# Side-chain replacements in a minibinder against a DUF3347 protein

The target was a DUF3347 domain-containing protein from Verrucomicrobiota, with the sequence: MRRHYPLLAILWIATTWASATMAAPLPAPLASVMPPYLAVGRALADDSLKGVSQEATTMKGLVEREQSGFFPKELSPEIDRLAKATDLDSARLAYKEISDRLIALFRAHQVQTGHYFVCTCPMAQASWIQTDKEIKNPFYGSAMLLCGDVTETF

The starting minibinder, of 92 residues, had the sequence: MKIFYQFANKDEKLAEKVKELVEEIIENPGETIIMEFDGEEMKATYSEEREFNGKKKALVIARVGKRKIKIAAIKQGDEWLVHAELEKVKNQ

Predicted complex (target, then binder):
């Protein structure tokens, strides 16, 4: 007489499937806004508004053209404030708001590429995203350019 | 009193001296402080301040030879957060 093993095949499928979902790629809408976002961060770290309005306008267009509801509705007006900023303090405040939104999106989508670093400066009470582990603080610029630590890796 | 330090330039010897300097700054706010480091005079002068998010933060400049150390401090409850970094020297 032979024994049947009908239930063991289901367990094999489940364990294989779970292993395949541990690392999530960067969603295309999020990937599209990262280049202009990072360019603004570099400008602010250099104590400069040069190109910030143009990069913010690019981000705004990408966010507003996204029809899936991927971006929170608060993001577009925050980007608009960045685009209209006429001094570093206003630009940096808007950049903080945008950074918080993007960090939340990276977390919500479980992004694990190894290429994006959340940096946090306790002095600024702010976080931002870089692609380099070498801190370049966009909120202090040259005053405290190296203020921060990598607190999360996506 | 607790002080949390971040030292951007990972010079352990300088970091130890900066901790000593920060304790003097906290005990003697607004004063010029003079110490010795590696046989050279270290002079720290209170400098006003950067502003972000509507808050002023104190900045102290310490000079040792041709090196300039930027020190920022903020009191947060019963604790201090301190960031120090060595200004990069051209021609090095």
């Amino acid at each position: 007489m032979r024994r049947h093993y009908p239930l063991l095949a289901i367990l094999w499928i489940a364990t294989t499937w779970a292993s395949a979902t541990m690392a999530a790629p960067l969603p295309a809408p999020l990937a599209s806004v990262m280049p202009p976002y990072l360019a603004v961060g570099r400008a602010l770290a250099d104590d400069s508004l040069k190109g910030v309005s143009q990069e913010a306008t690019t981000m705004k267009g990408l966010v507003e053209r996204e029809q899936s509801g991927f971006f929170p509705k608060e993001l577009s007006p925050e980007i608009d404030r960045l685009a209209k900023a006429t001094d570093l303090d206003s630009a940096r405040l808007a950049y903080k708001e945008i950074s918080d939104r993007l960090i939340a999106l990276f977390r919500a989508h479980q992004v694990q590429t190894g290429h994006y670093f959340v940096c946090t400066c306790p002095m600024a009470q702010a976080s931002w995203i870089q692609t380099d582990k070498e801190i370049k603080n966009p909120f202090y610029g040259s005053a405290m350019l190296l203020c921060g630590d990598v607190t999360e890796t996506f | 009193m607790k002080i949390f330090y971040q030292f951007a330039n990972k010079d352990e010897k300088l970091a130890e001296k900066v901790k000593e300097l920060v304790e003097e700054i906290i005990e003697n706010p607004g004063e010029t402080i003079i110490m010795e480091f590696d046989g050279e005079e270290m002079k720290a002068t209170y400098s006003e301040e950067r502003e972000f998010n509507g808050k002023k933060k104190a900045l102290v400049i310490a000079r040792v030879g041709k090196r300039k150390i930027k020190i920022a401090a903020i009191k947060q409850g019963d604790e201090w957060l301190v960031h120090a970094e060595l200004e990069k020297v051209k021609n090095q």

The site consisted mostly of target loops, one carrying Met123 and Ala124 and another running from Phe139 to Gly148, flanked by a helix bearing Arg92 and Leu93. It offered both nonpolar side chains and exposed backbone groups, which the binder met chiefly with its β-strands. All structures and binding outcomes described here were computed rather than measured.

Each mutant was compared with the reference, meaning the best design up to that point.

## F52W

Binder Phe52, on strand 3, lay against target Arg92, Leu93, Ala124 and Phe139. Its replacement with tryptophan was predicted to be detrimental to binding, and the reference stood. The mutant could not be placed reliably on the target; possibly the larger ring did not fit.

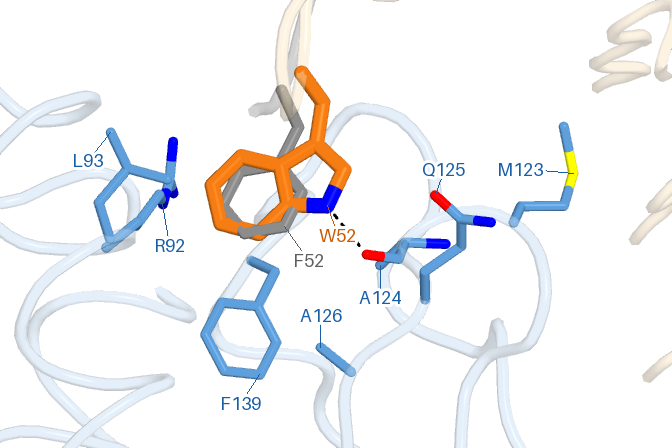
F52W is shown near target Arg92, Leu93, Ala124 and Phe139, with the old side chain gray, the new one orange and the target residues blue. Dashes in these pictures mark polar contacts in a single prediction; the description keeps to bonds found in a majority of the models.

## K57V

Binder Lys57, on strand 4, touched target Met123 and Tyr140 and hydrogen-bonded to the Met123 backbone. With valine there, the modelled interface was plausibly far more stable, and this mutant became the reference.

Val57 rested against target Tyr140. Binder Phe52 and Asn53 now reached target Lys96, and Asn53 bonded to the backbone of target Ala124, although binder Gln6 lost its bond to target Gly148. Valine favors β-strands, and a short, uncharged side chain may have let this region settle more closely on the target.

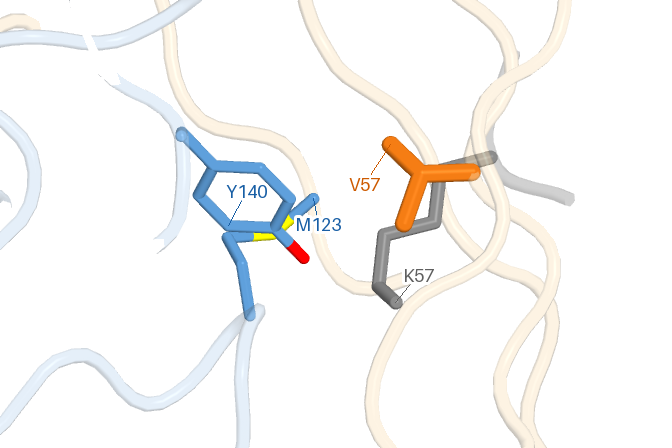
K57V is shown beside target Met123 and Tyr140.

## R50W/K70N

Binder Arg50 sat near the similarly charged target Arg92, while binder Lys70 hydrogen-bonded to the backbone of target Ser142. With tryptophan and asparagine in their places, predicted affinity declined steeply, and the pair was discarded.

Trp50 lay against target Arg92 and Tyr140, and Asn70 kept the backbone bond. These contacts did not explain the loss, and neither replacement was tested alone.

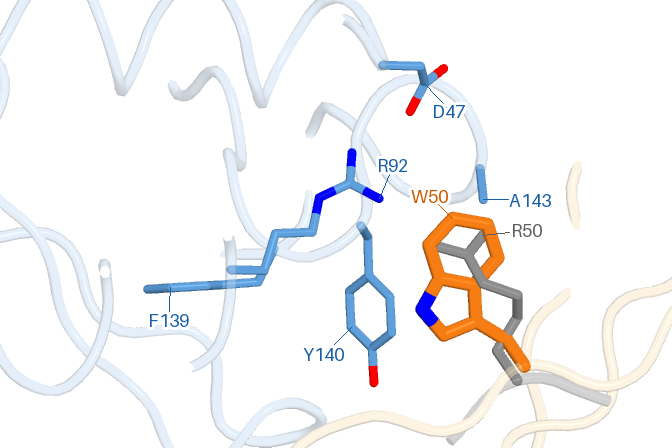
R50W is shown with target Asp47, Arg92, Phe139, Tyr140 and Ala143.

## K55Q

Binder Lys55, on strand 4, leaned on target Gln125. If glutamine was introduced, binding was expected to stay about the same, so lysine remained. Gln55 kept the contact and added a hydrogen bond to Gln125, which may have done little more than replace bonds to water.

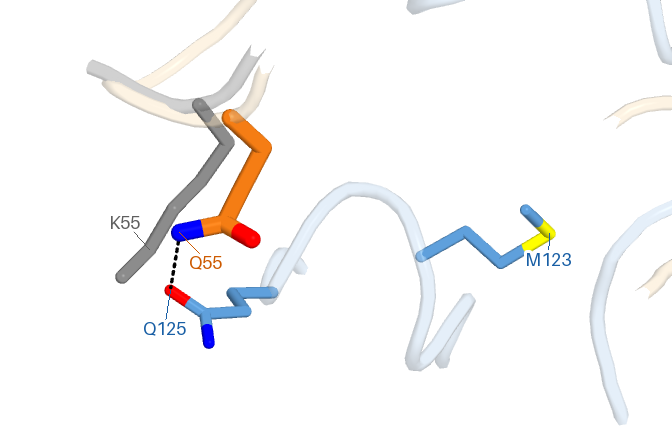
K55Q is shown beside target Met123 and Gln125.

## F52I/N53D

Binder Phe52 nestled among target Arg92, Leu93, Lys96, Ala124 and Phe139. Its loop neighbor Asn53 touched target Lys96 and bonded to the backbone at Ala124 and Gln125. Replacing them with isoleucine and aspartate was predicted to be highly detrimental, and the reference was kept.

The binder shifted, leaving Ile52 on target Tyr140 and the Asp53 backbone bonded to target Asp89. Losing the aromatic ring, the amide's hydrogen-bond donor or both probably released this end of the interface.

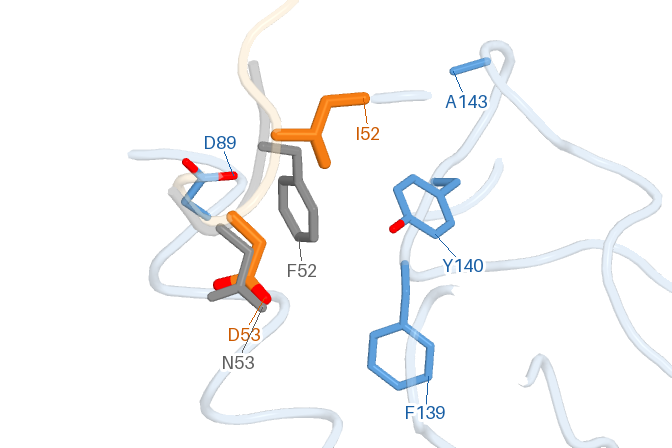
F52I/N53D is shown near target Asp89, Phe139 and Tyr140, with the old binder superimposed on the new pose.

## Q6H/I74L

Binder Gln6, on strand 1, hydrogen-bonded to target Asp149, and binder Ile74, on strand 5, touched target Met123. With histidine and leucine substituted, the computed interface was plausibly more stable, and both were carried into the new reference.

His6 and Leu74 kept the same partners, while binder Phe52 gained contact with target Tyr140. A subtly better fit may have been responsible, but the credit could not be assigned to either replacement.

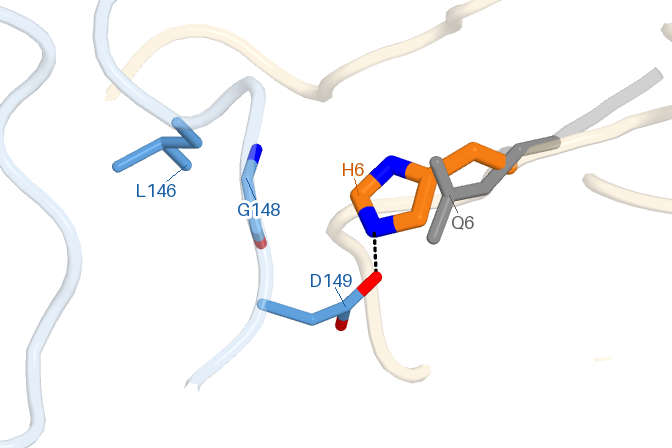
Q6H is shown with target Leu146, Gly148 and Asp149.

## A72G/A73L

On binder strand 5, Ala72 rested on target Met144, and Ala73 only grazed target Met123. With glycine and leucine at these positions, predicted affinity improved, and the mutant became the reference.

Neither new residue made more than marginal contact, so the interface offered no clear explanation. Because neighboring side chains on a strand point in opposite directions, Leu73 may have acted within the binder's own fold.

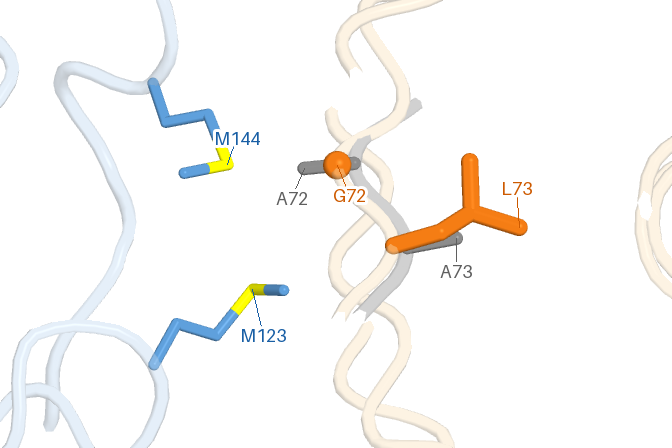
A72G/A73L is shown beside target Met123 and Met144.

## F52G/E85K

Binder Phe52 spanned the target helix and loops. Binder Glu85, on strand 6, lay against target Met144 and Leu146 and hydrogen-bonded to the backbone at Leu145 and Leu146. If glycine and lysine were introduced, binding was expected to weaken greatly, and neither was retained.

No dependable model of the complex emerged. Glycine removed the ring and lysine reversed the charge, and either change might have been enough.

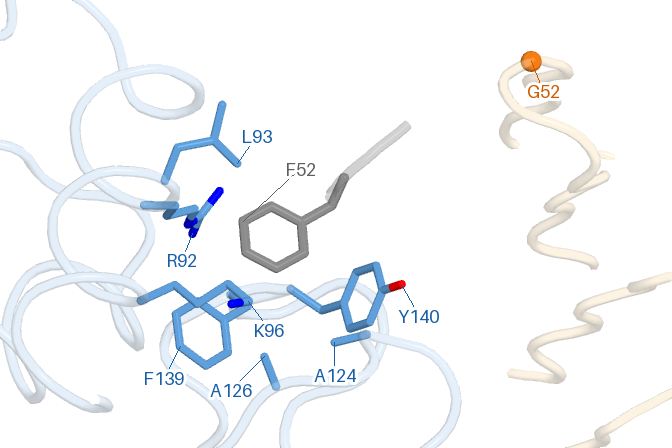
F52G is shown on the earlier design's pose, among target Arg92, Leu93, Lys96, Ala124, Phe139 and Tyr140.

## L81I/E85R

Binder Leu81, on strand 6, skimmed target Pro122 and Met123, while Glu85 held the target backbone at Leu145 and Leu146. Replacement with isoleucine and arginine was predicted to be strongly detrimental, leaving the reference unchanged.

Ile81 settled against target Met123. Arg85 still touched target Leu146 but made no backbone bonds. That loss was the likelier cause, since arginine cannot accept hydrogen bonds from backbone NH groups as a carboxylate does, though Ile81 may have contributed.

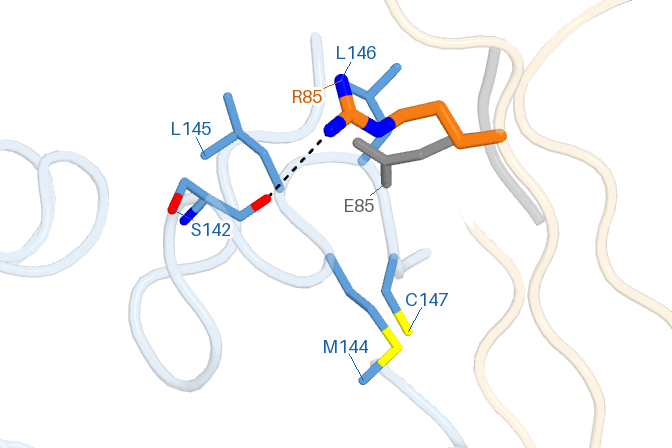
E85R is shown with target Ser142, Met144, Leu145, Leu146 and Cys147.

## L59V/H83I

Binder Leu59, on strand 4, touched target Met144, and binder His83, on strand 6, lay among target Met123, Met144 and Cys147. With valine and isoleucine there, the modelled interface was plausibly much less stable, and the mutant was set aside.

Ile83 kept the same partners, but Val59 met target Ala143 instead of Met144. Farther away, binder Ala8 lost target Leu146, and binder Asn53 lost target Lys96 and its bond to Ala124. The β-branched side chains may together have altered how the sheet sat on the target.

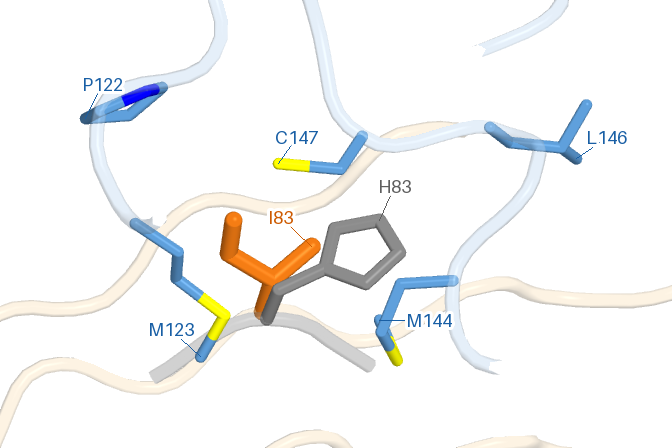
H83I is shown among target Pro122, Met123, Met144, Leu146 and Cys147.

## E85K

Binder Glu85, bonded to the target backbone at Leu145 and Leu146, was next changed to lysine on its own. Predicted affinity fell far below that of the reference, which was kept. No reliable binding arrangement was found. This replacement was therefore damaging even with binder Phe52 intact, probably because an amine could not take over the carboxylate's bonds.

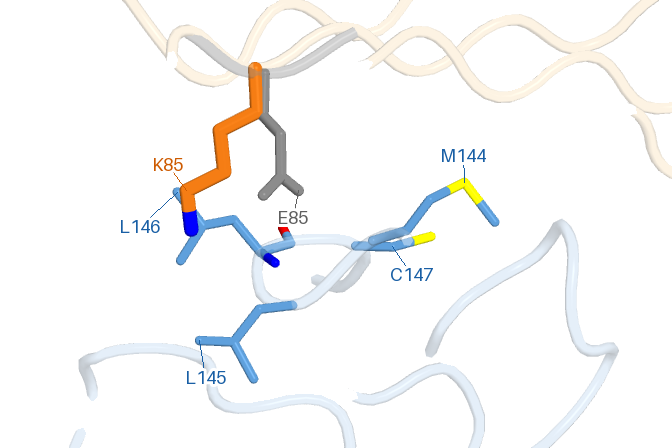
E85K is shown on the earlier design's pose, beside target Met144 through Cys147.

## H83M/E85Y

Binder His83 and Glu85 both touched target Met144, and the glutamate also bonded to the adjoining target backbone. If methionine and tyrosine were introduced, binding was expected to weaken sharply, so the reference stood.

Met83 preserved the histidine's contacts. Tyr85 bonded to the backbone of target Leu145 but not Leu146, and binder Ala8 also parted from Leu146. A bulky, neutral phenol was probably a poor substitute for a carboxylate, although the methionine's share was unknown.

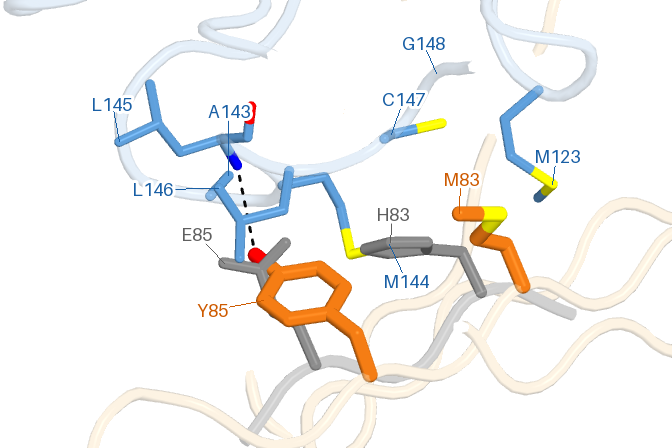
H83M/E85Y is shown with target Met123 and the loop from Ala143 to Gly148.

## K55E

Binder Lys55, resting against target Gln125, was replaced with glutamate. The charge reversal was predicted to be neutral for binding and was not adopted. Like glutamine before it, Glu55 added a hydrogen bond to Gln125, suggesting that neither this bond nor the charge mattered much.

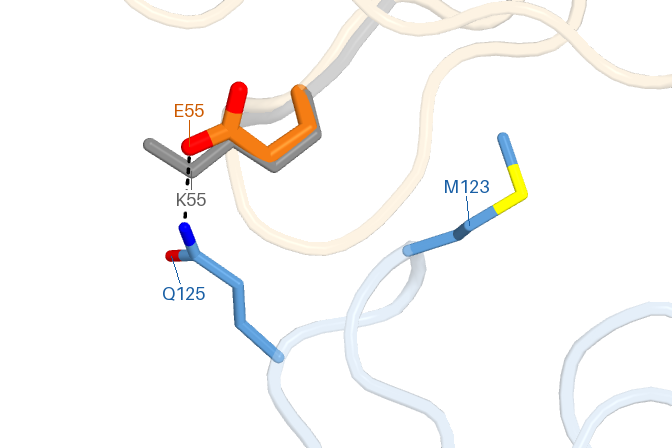
K55E is shown beside target Met123 and Gln125.

## E85I

Binder Glu85 combined backbone bonds with contacts to target Met144 and Leu146. With nonpolar isoleucine in its place, the predicted interface was plausibly far less stable, and glutamate stayed. The mutant had no well-defined position on the target. Hydrophobic character apparently could not compensate for the missing hydrogen-bond acceptor.

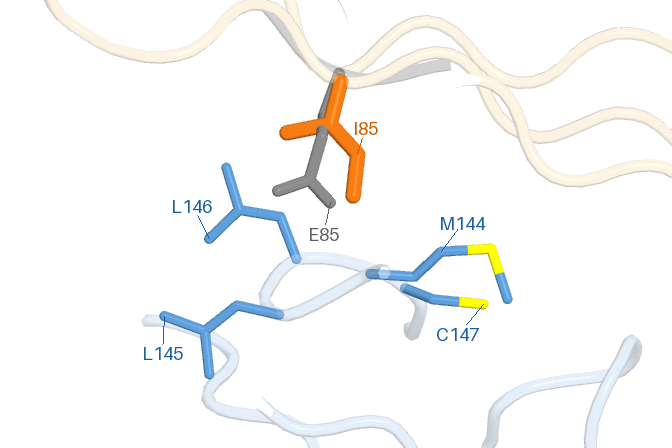
E85I is shown on the earlier design's pose, near target Met144 through Cys147.

## G72A

Binder Gly72, only lightly in touch with target Met123 and Met144, was returned to alanine. Predicted affinity showed no real departure from the reference, which kept glycine. Ala72 regained contact with Met144, while binder Arg50 lost contact with target Tyr140. Since either small residue served, the earlier gain from A72G/A73L probably came from Leu73.

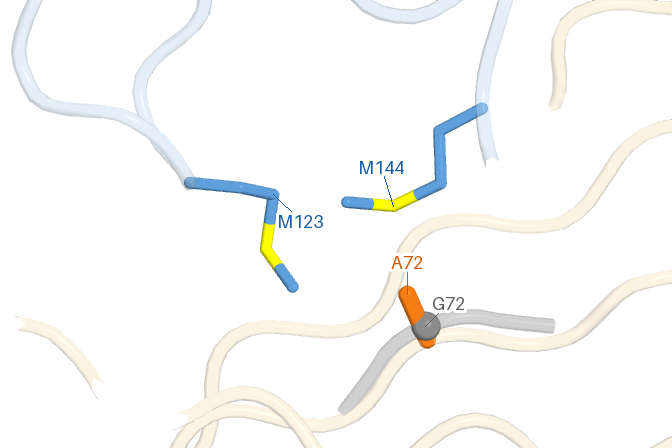
G72A is shown beside target Met123 and Met144.

## G72A/H83E

Binder Gly72 scarcely reached the target, whereas His83 lay against target Met123, Met144 and Cys147. Replacing them with alanine and glutamate was expected to weaken binding greatly, and the pair was dropped.

Ala72 again touched Met144, and Glu83 kept the histidine's partners. Because G72A alone had been neutral, the loss pointed to Glu83, likely through the cost of placing a negative charge among nonpolar, sulfur-containing side chains.

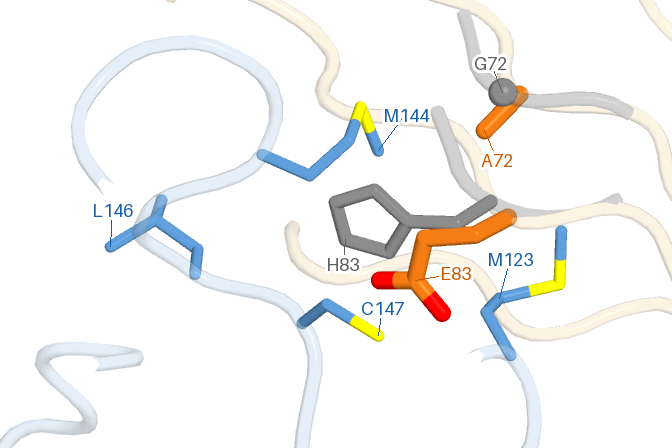
G72A/H83E is shown with target Met123, Met144, Leu146 and Cys147.

## K19E/K55Q

Binder Lys19, on helix 1, had no lasting contact with the target, and Lys55 leaned on target Gln125. Their replacement with glutamate and glutamine was predicted to be neutral, and the reference remained. Glu19 likewise found no steady partner, and Gln55 again bonded to Gln125, consistent with both positions being tolerant.

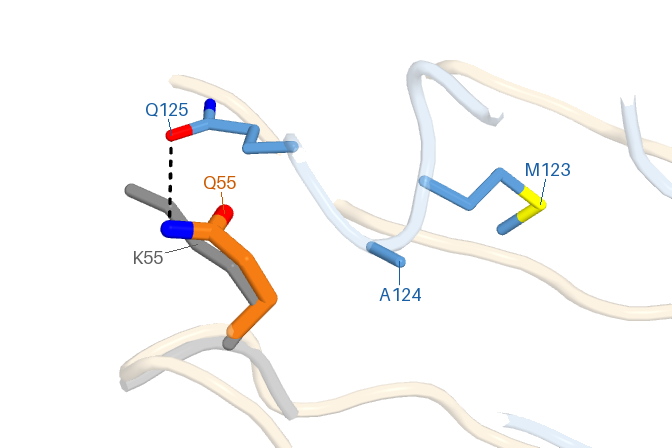
K55Q is shown near target Met123, Ala124 and Gln125.

## E85V

Binder Glu85, which engaged target Met144, Leu145 and Leu146, was shortened to valine. The computed interface was plausibly much less stable, and the reference was retained.

Val85 touched only Leu146 and formed no backbone bonds. New contacts elsewhere, including binder Phe52 with target Ala126, did not make up the difference. As with the other replacements of Glu85, the missing carboxylate was the simplest explanation.

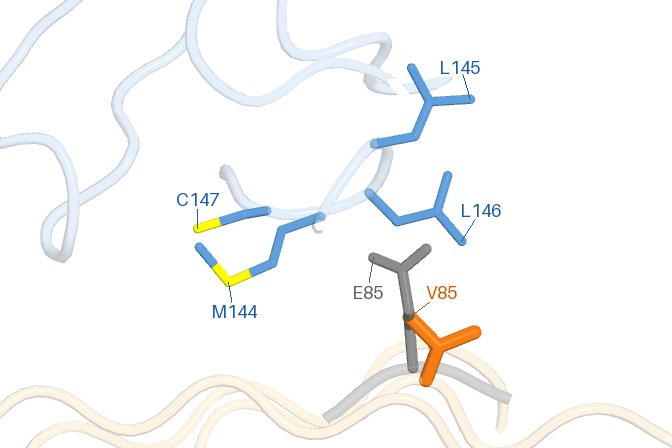
E85V is shown beside target Met144 through Cys147.

## Q6H/K57V/A72G/A73L/I74L

The best design overall carried these five replacements and was predicted to bind far better than the start, with a confidently modelled interface.

Its sequence was: MKIFYHFANKDEKLAEKVKELVEEIIENPGETIIMEFDGEEMKATYSEEREFNGKKVALVIARVGKRKIKIGLLKQGDEWLVHAELEKVKNQ

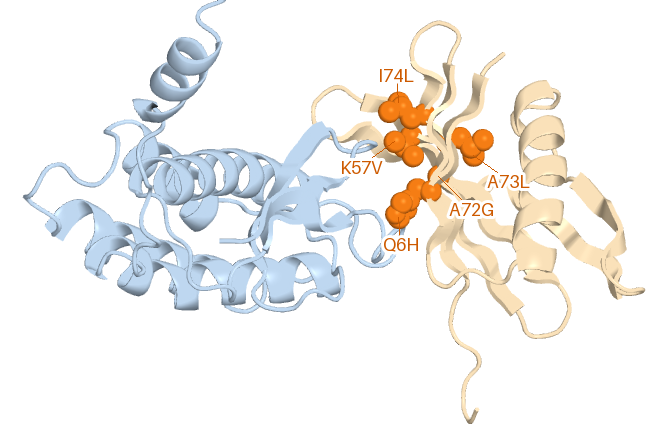
The whole final complex is shown with the target pale blue, the binder pale orange and the side chains that differ from the start as orange spheres.

The predictions favored a binder anchored by Phe52 and Glu85. The phenyl ring fitted between the target helix and target Ala124, Phe139 and Tyr140, with binder Asn53 bonding to the backbone nearby. The carboxylate held the target backbone at Leu145 and Leu146.

Between these anchors, target Met123 and Met144 were best matched by binder Val57, Leu59, Leu74 and His83, with compact, nonpolar valine at position 57 giving the clearest gain. In the binder, His6 and Leu74 were favored as a pair, and Leu73 probably helped indirectly. Position 72 accepted glycine or alanine, and position 55 accepted long polar side chains regardless of charge.

The predictions argued against lysine at binder position 57, tryptophan at 52, a negative charge at 83, and basic or aliphatic residues at 85. They also disfavored the pairs R50W/K70N, F52I/N53D, L59V/H83I and H83M/E85Y, even where many of the original contacts survived.